The target is a 4a-hydroxytetrahydrobiopterin dehydratase from Thiotrichaceae, or possibly one domain of it. The site combines a helical face, an adjacent strand and nearby loops, and the binder is a nanobody. All structures and outcomes here are computed, and no affinity has been measured.

Target sequence: MADSSDLTDWRIDNKPPVMTKRYEFESYDKTRLFVNALADLSENTGYFPNLTFSQTQATVTIFTDEPKLGDKEFDFALDTDKIGSQYSKISVSNYD

Starting nanobody: EVQLVESGGGLVQPGGSLRLSCAASGVTPEDSIMGWFRQAPGKGREFVATHRNTANGDRTNYADSVKGRFTISRDNAGNSVYLQMNSLRAEDTAVYYCLFFDIDPDVGGILRSYWGQGTQVTVSS

Folding the sequences together gives this model.
């Protein structure tokens, strides 16, 4: 099971409970590969984040209707990072 | 502008059937996932079923709790998704939400999970 210590560069908020990460890519081809892999992950797990993307970036927002982010949300975030590590060049987040 | 309009909810007896519909407008339905989620009072939103258009045919997935009782389908244009709910039980009582997840937009910029407003399904004697 994943928790916040296993995640890099995710912005984690508690009010409301949400996790956000921005990925950057060298090309649109890489961005599309990331987006397609994320869609496969969502289809296979039944969890659908909010997603925005452009030519060379994608921003993933993981949220819950529960009072706190739980194992499901952290596991999805960790799996998203695995996909990101395959395609993105640098992740940029509002860590500060 | 993307809009999702759900319909077909209502009050039904245990063992009964309902058919939910969701019409999406302002979308490009190729390479997209549509589906249904539900939220019972005091619980989080729960996956029910998804349908994904692919070039090689359609893919469907179901939550274990609804397999064999619910069937998801999608019209030929891909803009509307349906949920045929048979053999309904009290635990199926929930607000059912339509999802549209666009994975290949040509417009760039902003692409999101889109959710409908929900339609109430109540299974009660």
């Amino acid at each position: 099971m994943a928790d916040s210590s296993d995640l890099t560069d995710w912005r984690i908020d508690n009010k409301p409970p949400v996790m956000t990460k921005r990925y950057e890519f060298e090309s649109y081809d890489k961005t599309r590969l990331f987006v397609n892999a994320l869609a496969d992950l969502s289809e296979n797990t039944g969890y659908f984040p909010n997603l925005t993307f452009s030519q060379t970036q994608a921003t993933v927002t993981i949220f819950t209707d529960e009072p706190k982010l739980g194992d499901k949300e952290f596991d999805f975030a960790l799996d998203t990072d695995k996909i990101g590590s395959q395609y993105s060049k640098i992740s940029v987040s509002n860590y500060d | 502008e993307v809009q999702l309009v759900e319909s077909g909810g209502g009050l039904v007896q245990p063992g009964g059937s309902l058919r939910l519909s969701c019409a999406a407008s302002g979308v490009t339905p190729e390479d997209s996932i549509m589906g249904w989620f539900r939220q019972a009072p005091g619980k989080g939103r729960e996956f029910v079923a998804t349908h994904r258009n692919t070039a090689n045919g359609d893919r469907t997935n179901y939550a274990d709790s609804v397999k064999g009782r619910f069937t998801i389908s999608r019209d030929n244009a891909g803009n509307s998704v349906y949920l045929q709910m048979n053999s309904l039980r009290a635990e199926d009582t929930a607000v059912y939400y339509c999802l549209f997840f666009d994975i290949d937009p040509d417009v760039g910029g902003i692409l999101r999970s889109y959710w409908g407003q929900g339609t109430q399904v109540t299974v009660s004697s």

Residues are numbered sequentially along each chain, not by an antibody scheme. In the starting model, the binder's Ile33, Phe37, Thr50, Leu99 and Phe101 surround target Phe48. CDR2 residues Arg52 and Arg59 form salt bridges with target Asp40 and Glu43, while CDR3 runs along target Leu51 and Phe53. Each mutant is built on the current lead, initially this nanobody, and compared with it. Every replacement is in the binder.

Problem: What does Phe101→Met do in CDR3?

Solution: It is predicted to destabilize the complex. Phe101 lies against target Ala39, Phe48 and Leu51, whereas the mutant cannot be placed reliably. Methionine is also hydrophobic, but its flexible chain may be a poor substitute for a broad, rigid ring.

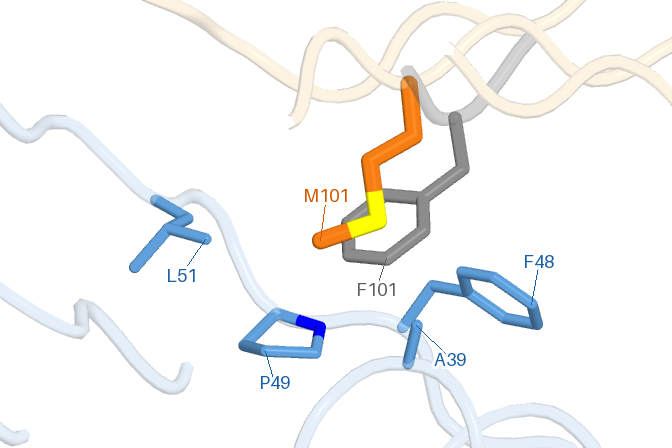
Phe101→Met beside target Ala39, Phe48 and Leu51, with the old side chain gray, the new one orange and target residues blue. Here and below, any dashes link polar atoms that lie close in one sampled model; only those that persist from model to model count as bonds in the text.

Problem: How does Ile103→Tyr, also in CDR3, compare?

Solution: This mutant is a poorer predicted binder. Ile103 rests on Ala39 of the target helix, and with tyrosine the binding arrangement becomes uncertain. A large ring may be hard to fit so close to the helix.

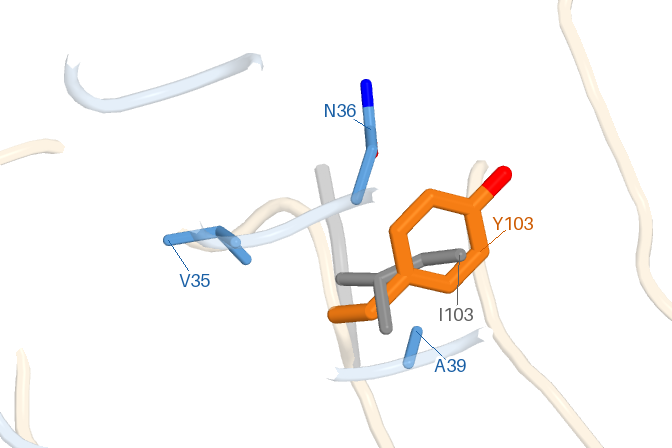
Ile103→Tyr with target Val35, Asn36 and Ala39.

Problem: What follows from pairing Pro105→Val with Leu111→Trp in CDR3?

Solution: The prediction is about level, so the current lead stays. Both original residues contact target Phe53. Val105 instead makes a backbone hydrogen bond to target Tyr28, while Trp111 reaches target Val35, Leu38, Ala39 and Leu51. Other contacts disappear, including that of binder Thr50 with target Phe48, so the gains and losses may cancel.

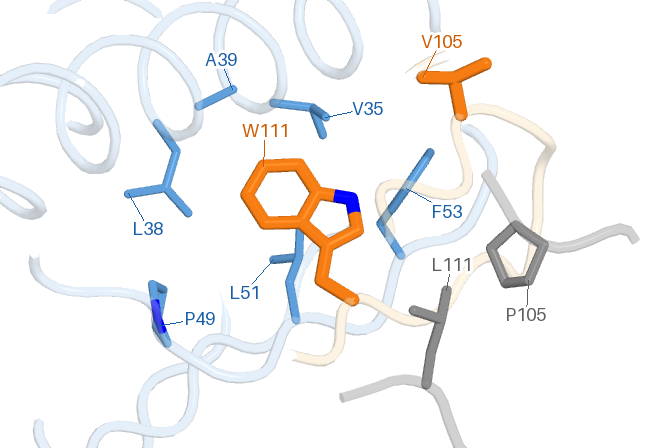
Leu111→Trp and Pro105→Val near target Val35, Leu38, Leu51 and Phe53, with the old binder laid onto the new pose.

Problem: What about Leu111→Asn alone?

Solution: This is a predicted gain, and the mutant becomes the current lead. Leucine's contact with target Phe53 gives way to a light touch on target Leu51 and Thr52, while binder Ser113 gains a hydrogen bond to that Leu51's backbone. The benefit may lie in how the loop settles along the strand.

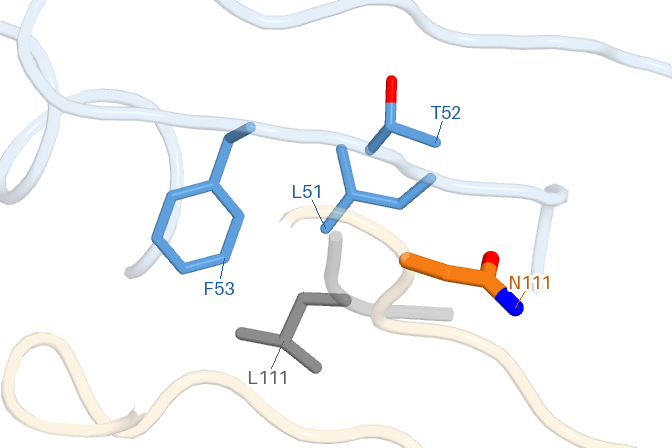
Leu111→Asn with target Leu51, Thr52 and Phe53.

Problem: What is the effect of Ile33→Ala in CDR1?

Solution: The calculation strongly disfavors it. Ile33 covers target Glu43 and Phe48, and the mutant has no dependable placement. A lone methyl group probably leaves a gap in the hydrophobic cluster around Phe48.

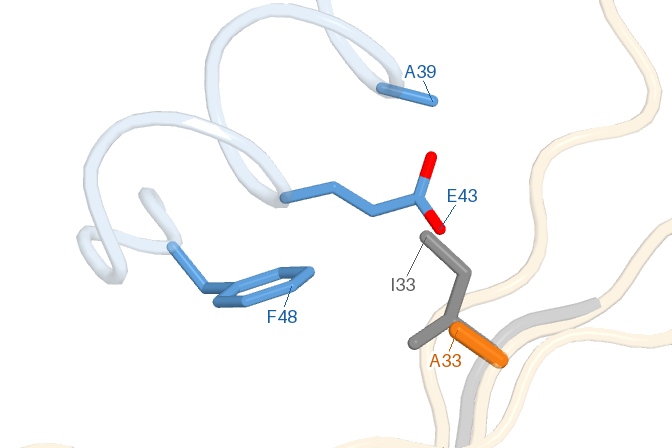
Ile33→Ala near target Ala39, Glu43 and Phe48, with the mutant laid onto the earlier design's pose.

Problem: How do Ile103→Gln and Asp106→Ala fare together in CDR3?

Solution: They bring a large predicted loss. In the current lead, Ile103 meets target Val35 and Ala39, and Asp106 only grazes target Tyr28. The mutant's position is unresolved. A polar amide may suit that nonpolar patch poorly, but either replacement could be responsible.

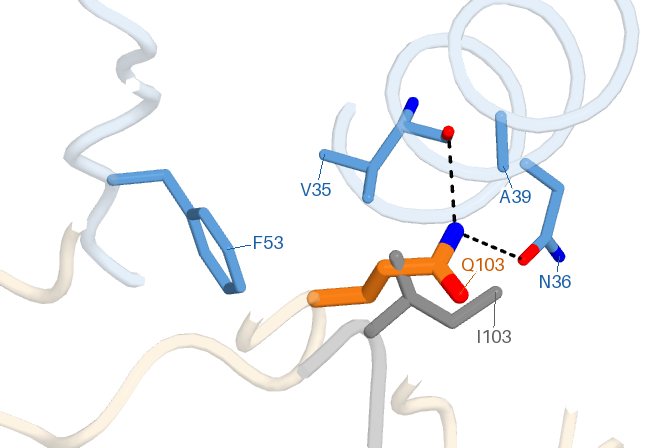
Ile103→Gln with target Val35, Asn36, Ala39 and Phe53.

Problem: What happens with Thr50→Asn in CDR2 plus Asn111→Glu in CDR3?

Solution: The pair is predicted to destabilize the complex. The nanobody docks differently, with its residue 50 leaving target Phe48 and just brushing target Asn44 and Thr45. Glu111 gives up asparagine's faint strand contacts and finds no steady partner. Disturbing the Phe48 cluster and adding a charge are both plausible causes.

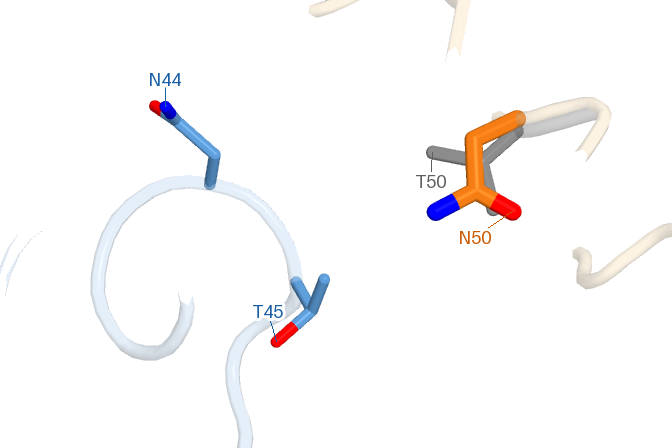
Thr50→Asn near target Asn44 and Thr45, with the old binder laid onto the new pose.

Problem: How does the complex respond to Arg112→Gly in CDR3?

Solution: The calculation favors this mutant, which becomes the current lead. Arg112 contacts target Leu51 and Phe53 and pairs backbones with Leu51, whereas glycine only skims the strand. Binder Ser113 takes over the pairing, and binder Asn111 now meets target Phe53. Glycine's flexibility may let its neighbors align better with the strand.

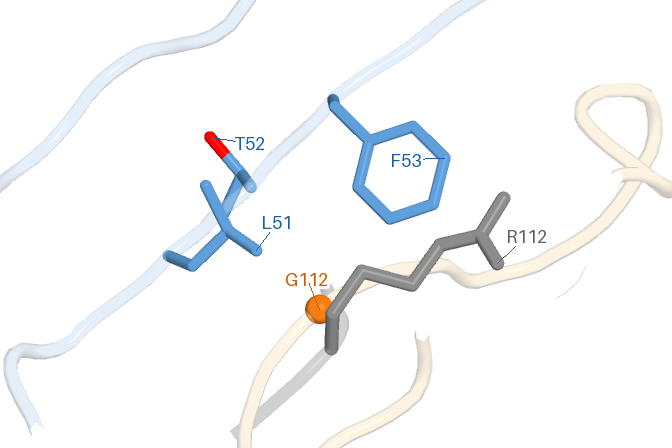
Arg112→Gly with target Leu51, Thr52 and Phe53.

Problem: What does Ser113→Pro do one position along?

Solution: It makes a far poorer predicted binder. Ser113 hydrogen-bonds to the backbone of target Leu51 through both its main chain and its side chain. Proline has neither an amide hydrogen nor a hydroxyl, and instead leans on target Phe48, Pro49 and Asn50. The pairing shifts to binder residues 111 and 112, and binder Trp115 loses its hydrogen bond to target Asn50. The new packing apparently cannot make up for this disruption.

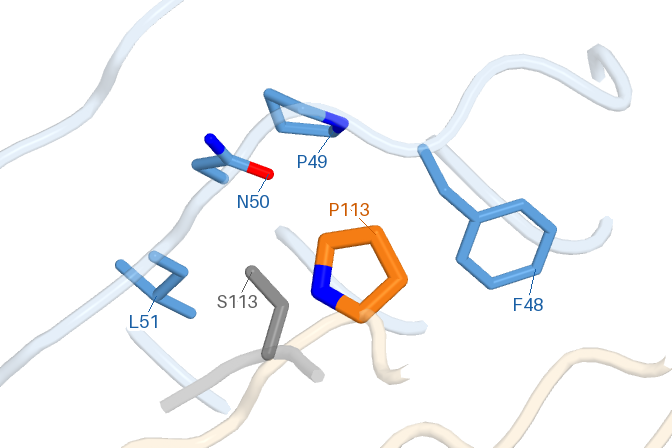
Ser113→Pro with target Phe48, Pro49, Asn50 and Leu51.

Problem: What comes of combining Arg52→Gly in CDR2 with Ser113→His in CDR3?

Solution: The result is a large predicted loss. Arg52 hydrogen-bonds to target Asn36 and forms salt bridges with target Asp40 and Glu43, which glycine cannot do. Histidine puts a bulky ring where serine bonds to target Leu51. No trustworthy complex emerges, and the two effects cannot be separated.

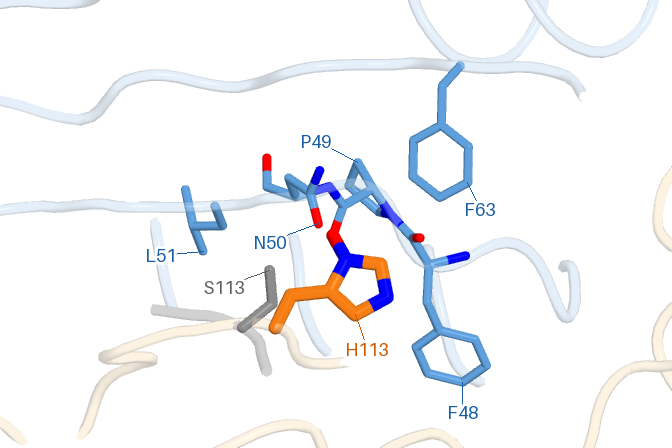
Ser113→His with target Phe48, Pro49, Asn50, Leu51 and Phe63.

Problem: How do Asp102→Asn and Val107→Thr fare in CDR3?

Solution: Together they are strongly disfavored by the calculation. Asp102 lightly touches target Val35, Leu51 and Phe53, and Val107 rests against target Gln55. The mutant cannot be positioned with confidence. Both replacements roughly preserve shape, and these modest contacts do not explain so large a loss.

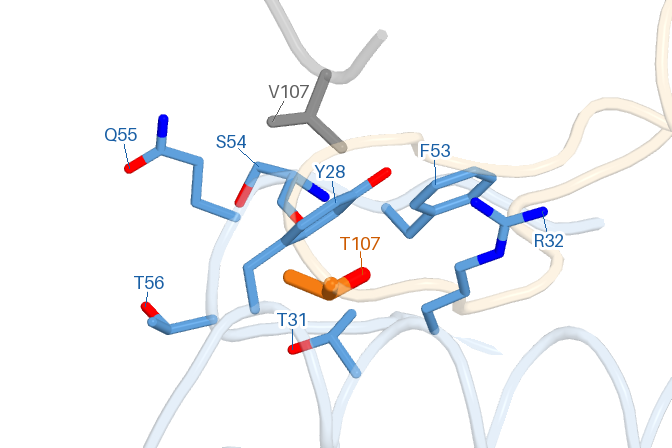
Val107→Thr near target Tyr28, Phe53, Ser54 and Gln55, with the mutant laid onto the earlier design's pose.

Problem: What is the effect of Ile103→Leu with Pro105→Leu in CDR3?

Solution: The pair is predicted to stabilize the complex and is carried forward. Residue 103 trades target Asn36 and Ala39 for Val35 and a backbone hydrogen bond to Arg32. In the outgoing lead, Pro105 contacts target Tyr28 and Arg32. Leu105 keeps the Tyr28 contact and its backbone hydrogen bond, and extends to target Phe53, Ser54 and Gln55. Spanning helix and strand may help, though neither replacement is tested alone.

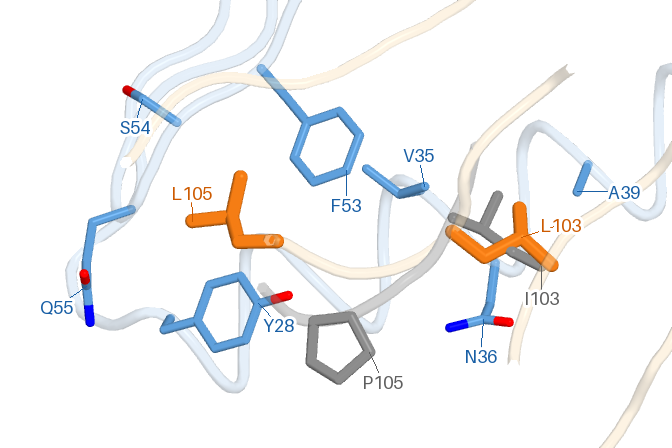
Pro105→Leu and Ile103→Leu with target Tyr28, Val35, Ala39, Phe53, Ser54 and Gln55.

Problem: What does Asn111→Gln change in CDR3?

Solution: It gives a predicted loss. Asn111 now lies against target Phe53 and pairs with its backbone, while glutamine only brushes target Leu51 and Thr52. Binder Leu105 gains helix contacts, but binder Asp104 loses its hydrogen bond to target Tyr28 and its salt bridge with target Arg32. One extra methylene seems enough to shift the loop.

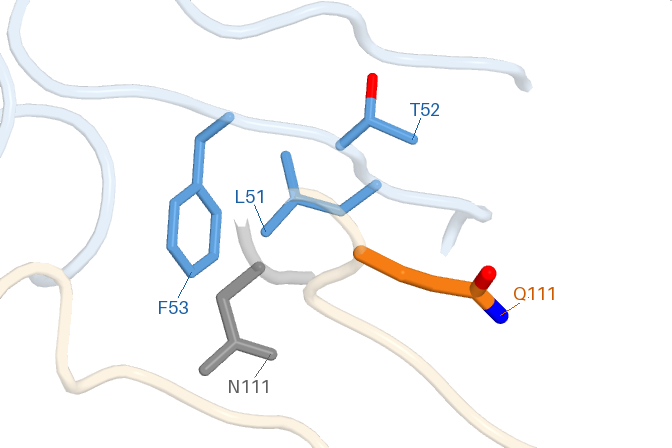
Asn111→Gln with target Leu51, Thr52 and Phe53.

Problem: How does a mutant with Leu105→Ile and Asn111→Gly compare?

Solution: It is a better predicted binder and becomes the current lead. Ile105 keeps leucine's contacts except the one with target Gln55. Gly111 gives up packing against target Phe53 but preserves the backbone pairing, which suggests that the main chain is what matters there. The contacts do not show which replacement supplies the gain.

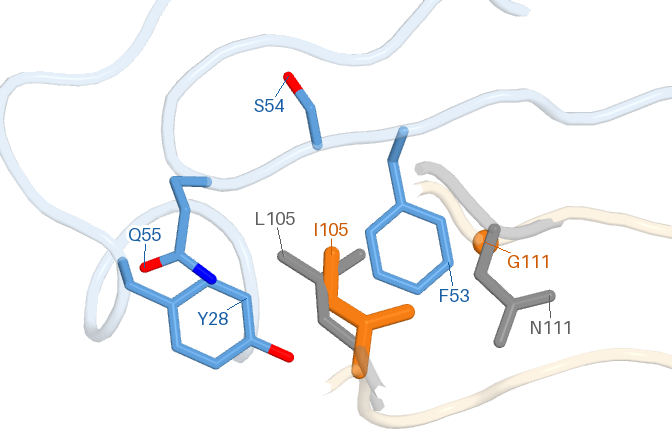
Leu105→Ile and Asn111→Gly with target Tyr28, Phe53, Ser54 and Gln55.

Problem: What happens with Ile33→Val in CDR1?

Solution: The calculation finds little difference, and the current lead is kept. Valine loses isoleucine's contact with target Glu43 but still meets target Phe48. Set beside the alanine mutant, this suggests that a branched hydrophobic side chain is enough to fill the space.

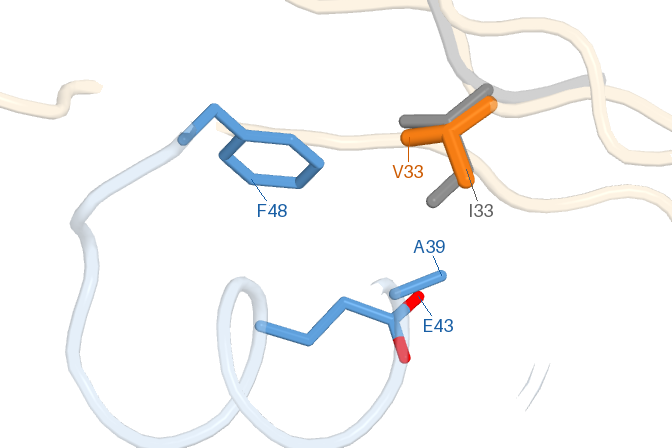
Ile33→Val with target Ala39, Glu43 and Phe48.

Problem: What do Phe101→Tyr and Ser113→Asp do together in CDR3?

Solution: They make a poorer predicted binder. Tyr101 retains target Phe48 and Leu51 but loses Ala39. Asp113 keeps serine's bonds to target Leu51 and touches Asn50, but loses the bond to the Pro49 backbone. Binder Trp115 also lets go of target Asn50. Either a hydroxyl in a nonpolar patch or a negative charge near backbone carbonyls could be costly.

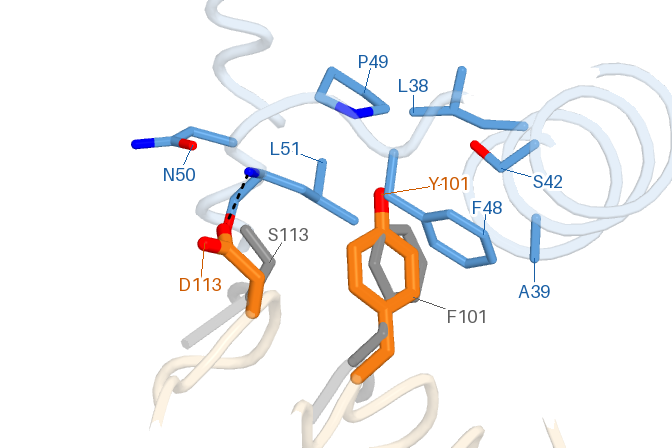
Phe101→Tyr and Ser113→Asp with target Ala39, Phe48, Pro49, Asn50 and Leu51.

Problem: What is the outcome of Leu103→Val in CDR3?

Solution: Predicted binding is essentially unchanged, so leucine stays. Valine keeps the backbone hydrogen bond to target Arg32 and adds a contact with target Asn36. Either aliphatic side chain appears to fit against the helix.

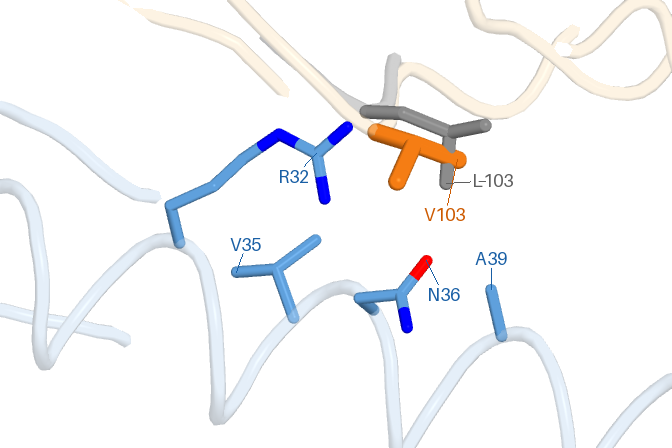
Leu103→Val with target Arg32, Val35, Asn36 and Ala39.

The best design overall carries Ile103→Leu, Pro105→Ile, Leu111→Gly and Arg112→Gly, all in CDR3. It is a far better predicted binder than the starting nanobody, and its interface is modelled with confidence.

Final nanobody: EVQLVESGGGLVQPGGSLRLSCAASGVTPEDSIMGWFRQAPGKGREFVATHRNTANGDRTNYADSVKGRFTISRDNAGNSVYLQMNSLRAEDTAVYYCLFFDLDIDVGGIGGSYWGQGTQVTVSS

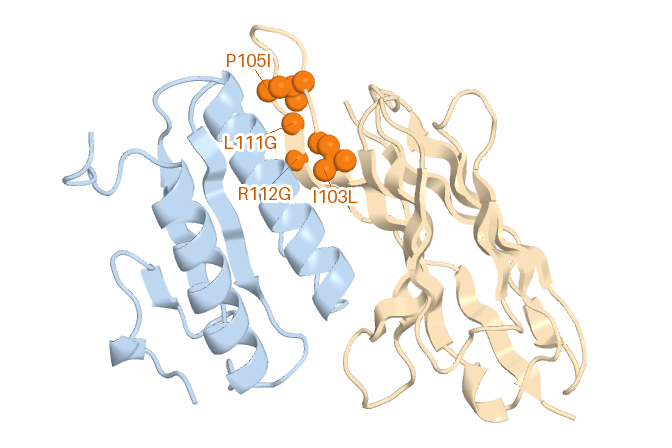
The whole final complex, with the target pale blue, the binder pale orange and side chains that differ from the start as orange spheres.

The predictions favor a binder that encloses target Phe48, with isoleucine or valine at binder position 33 and phenylalanine at 101, supported by Phe37, Thr50 and Leu99. Along the target helix, the best model places binder Arg52 and Arg59 against Asp40 and Glu43, and binder Asp31 and Asp104 against Arg32, though none of these charges is tested alone. Aliphatic side chains suit binder positions 103 and 105, the latter spanning target Tyr28 and Phe53.

Along the target strand, the predictions favor backbone pairing over added bulk. Glycines at binder positions 111 and 112 accompany pairing with target Phe53, and binder Ser113 bonds to the backbone of target Pro49 and Leu51. The single replacements to avoid are alanine at 33, methionine at 101, tyrosine at 103, glutamine at 111 and proline at 113. Replacements disfavored only in pairs, including those at binder Arg52, Asp102 and Val107, call for caution, but their individual costs remain unknown.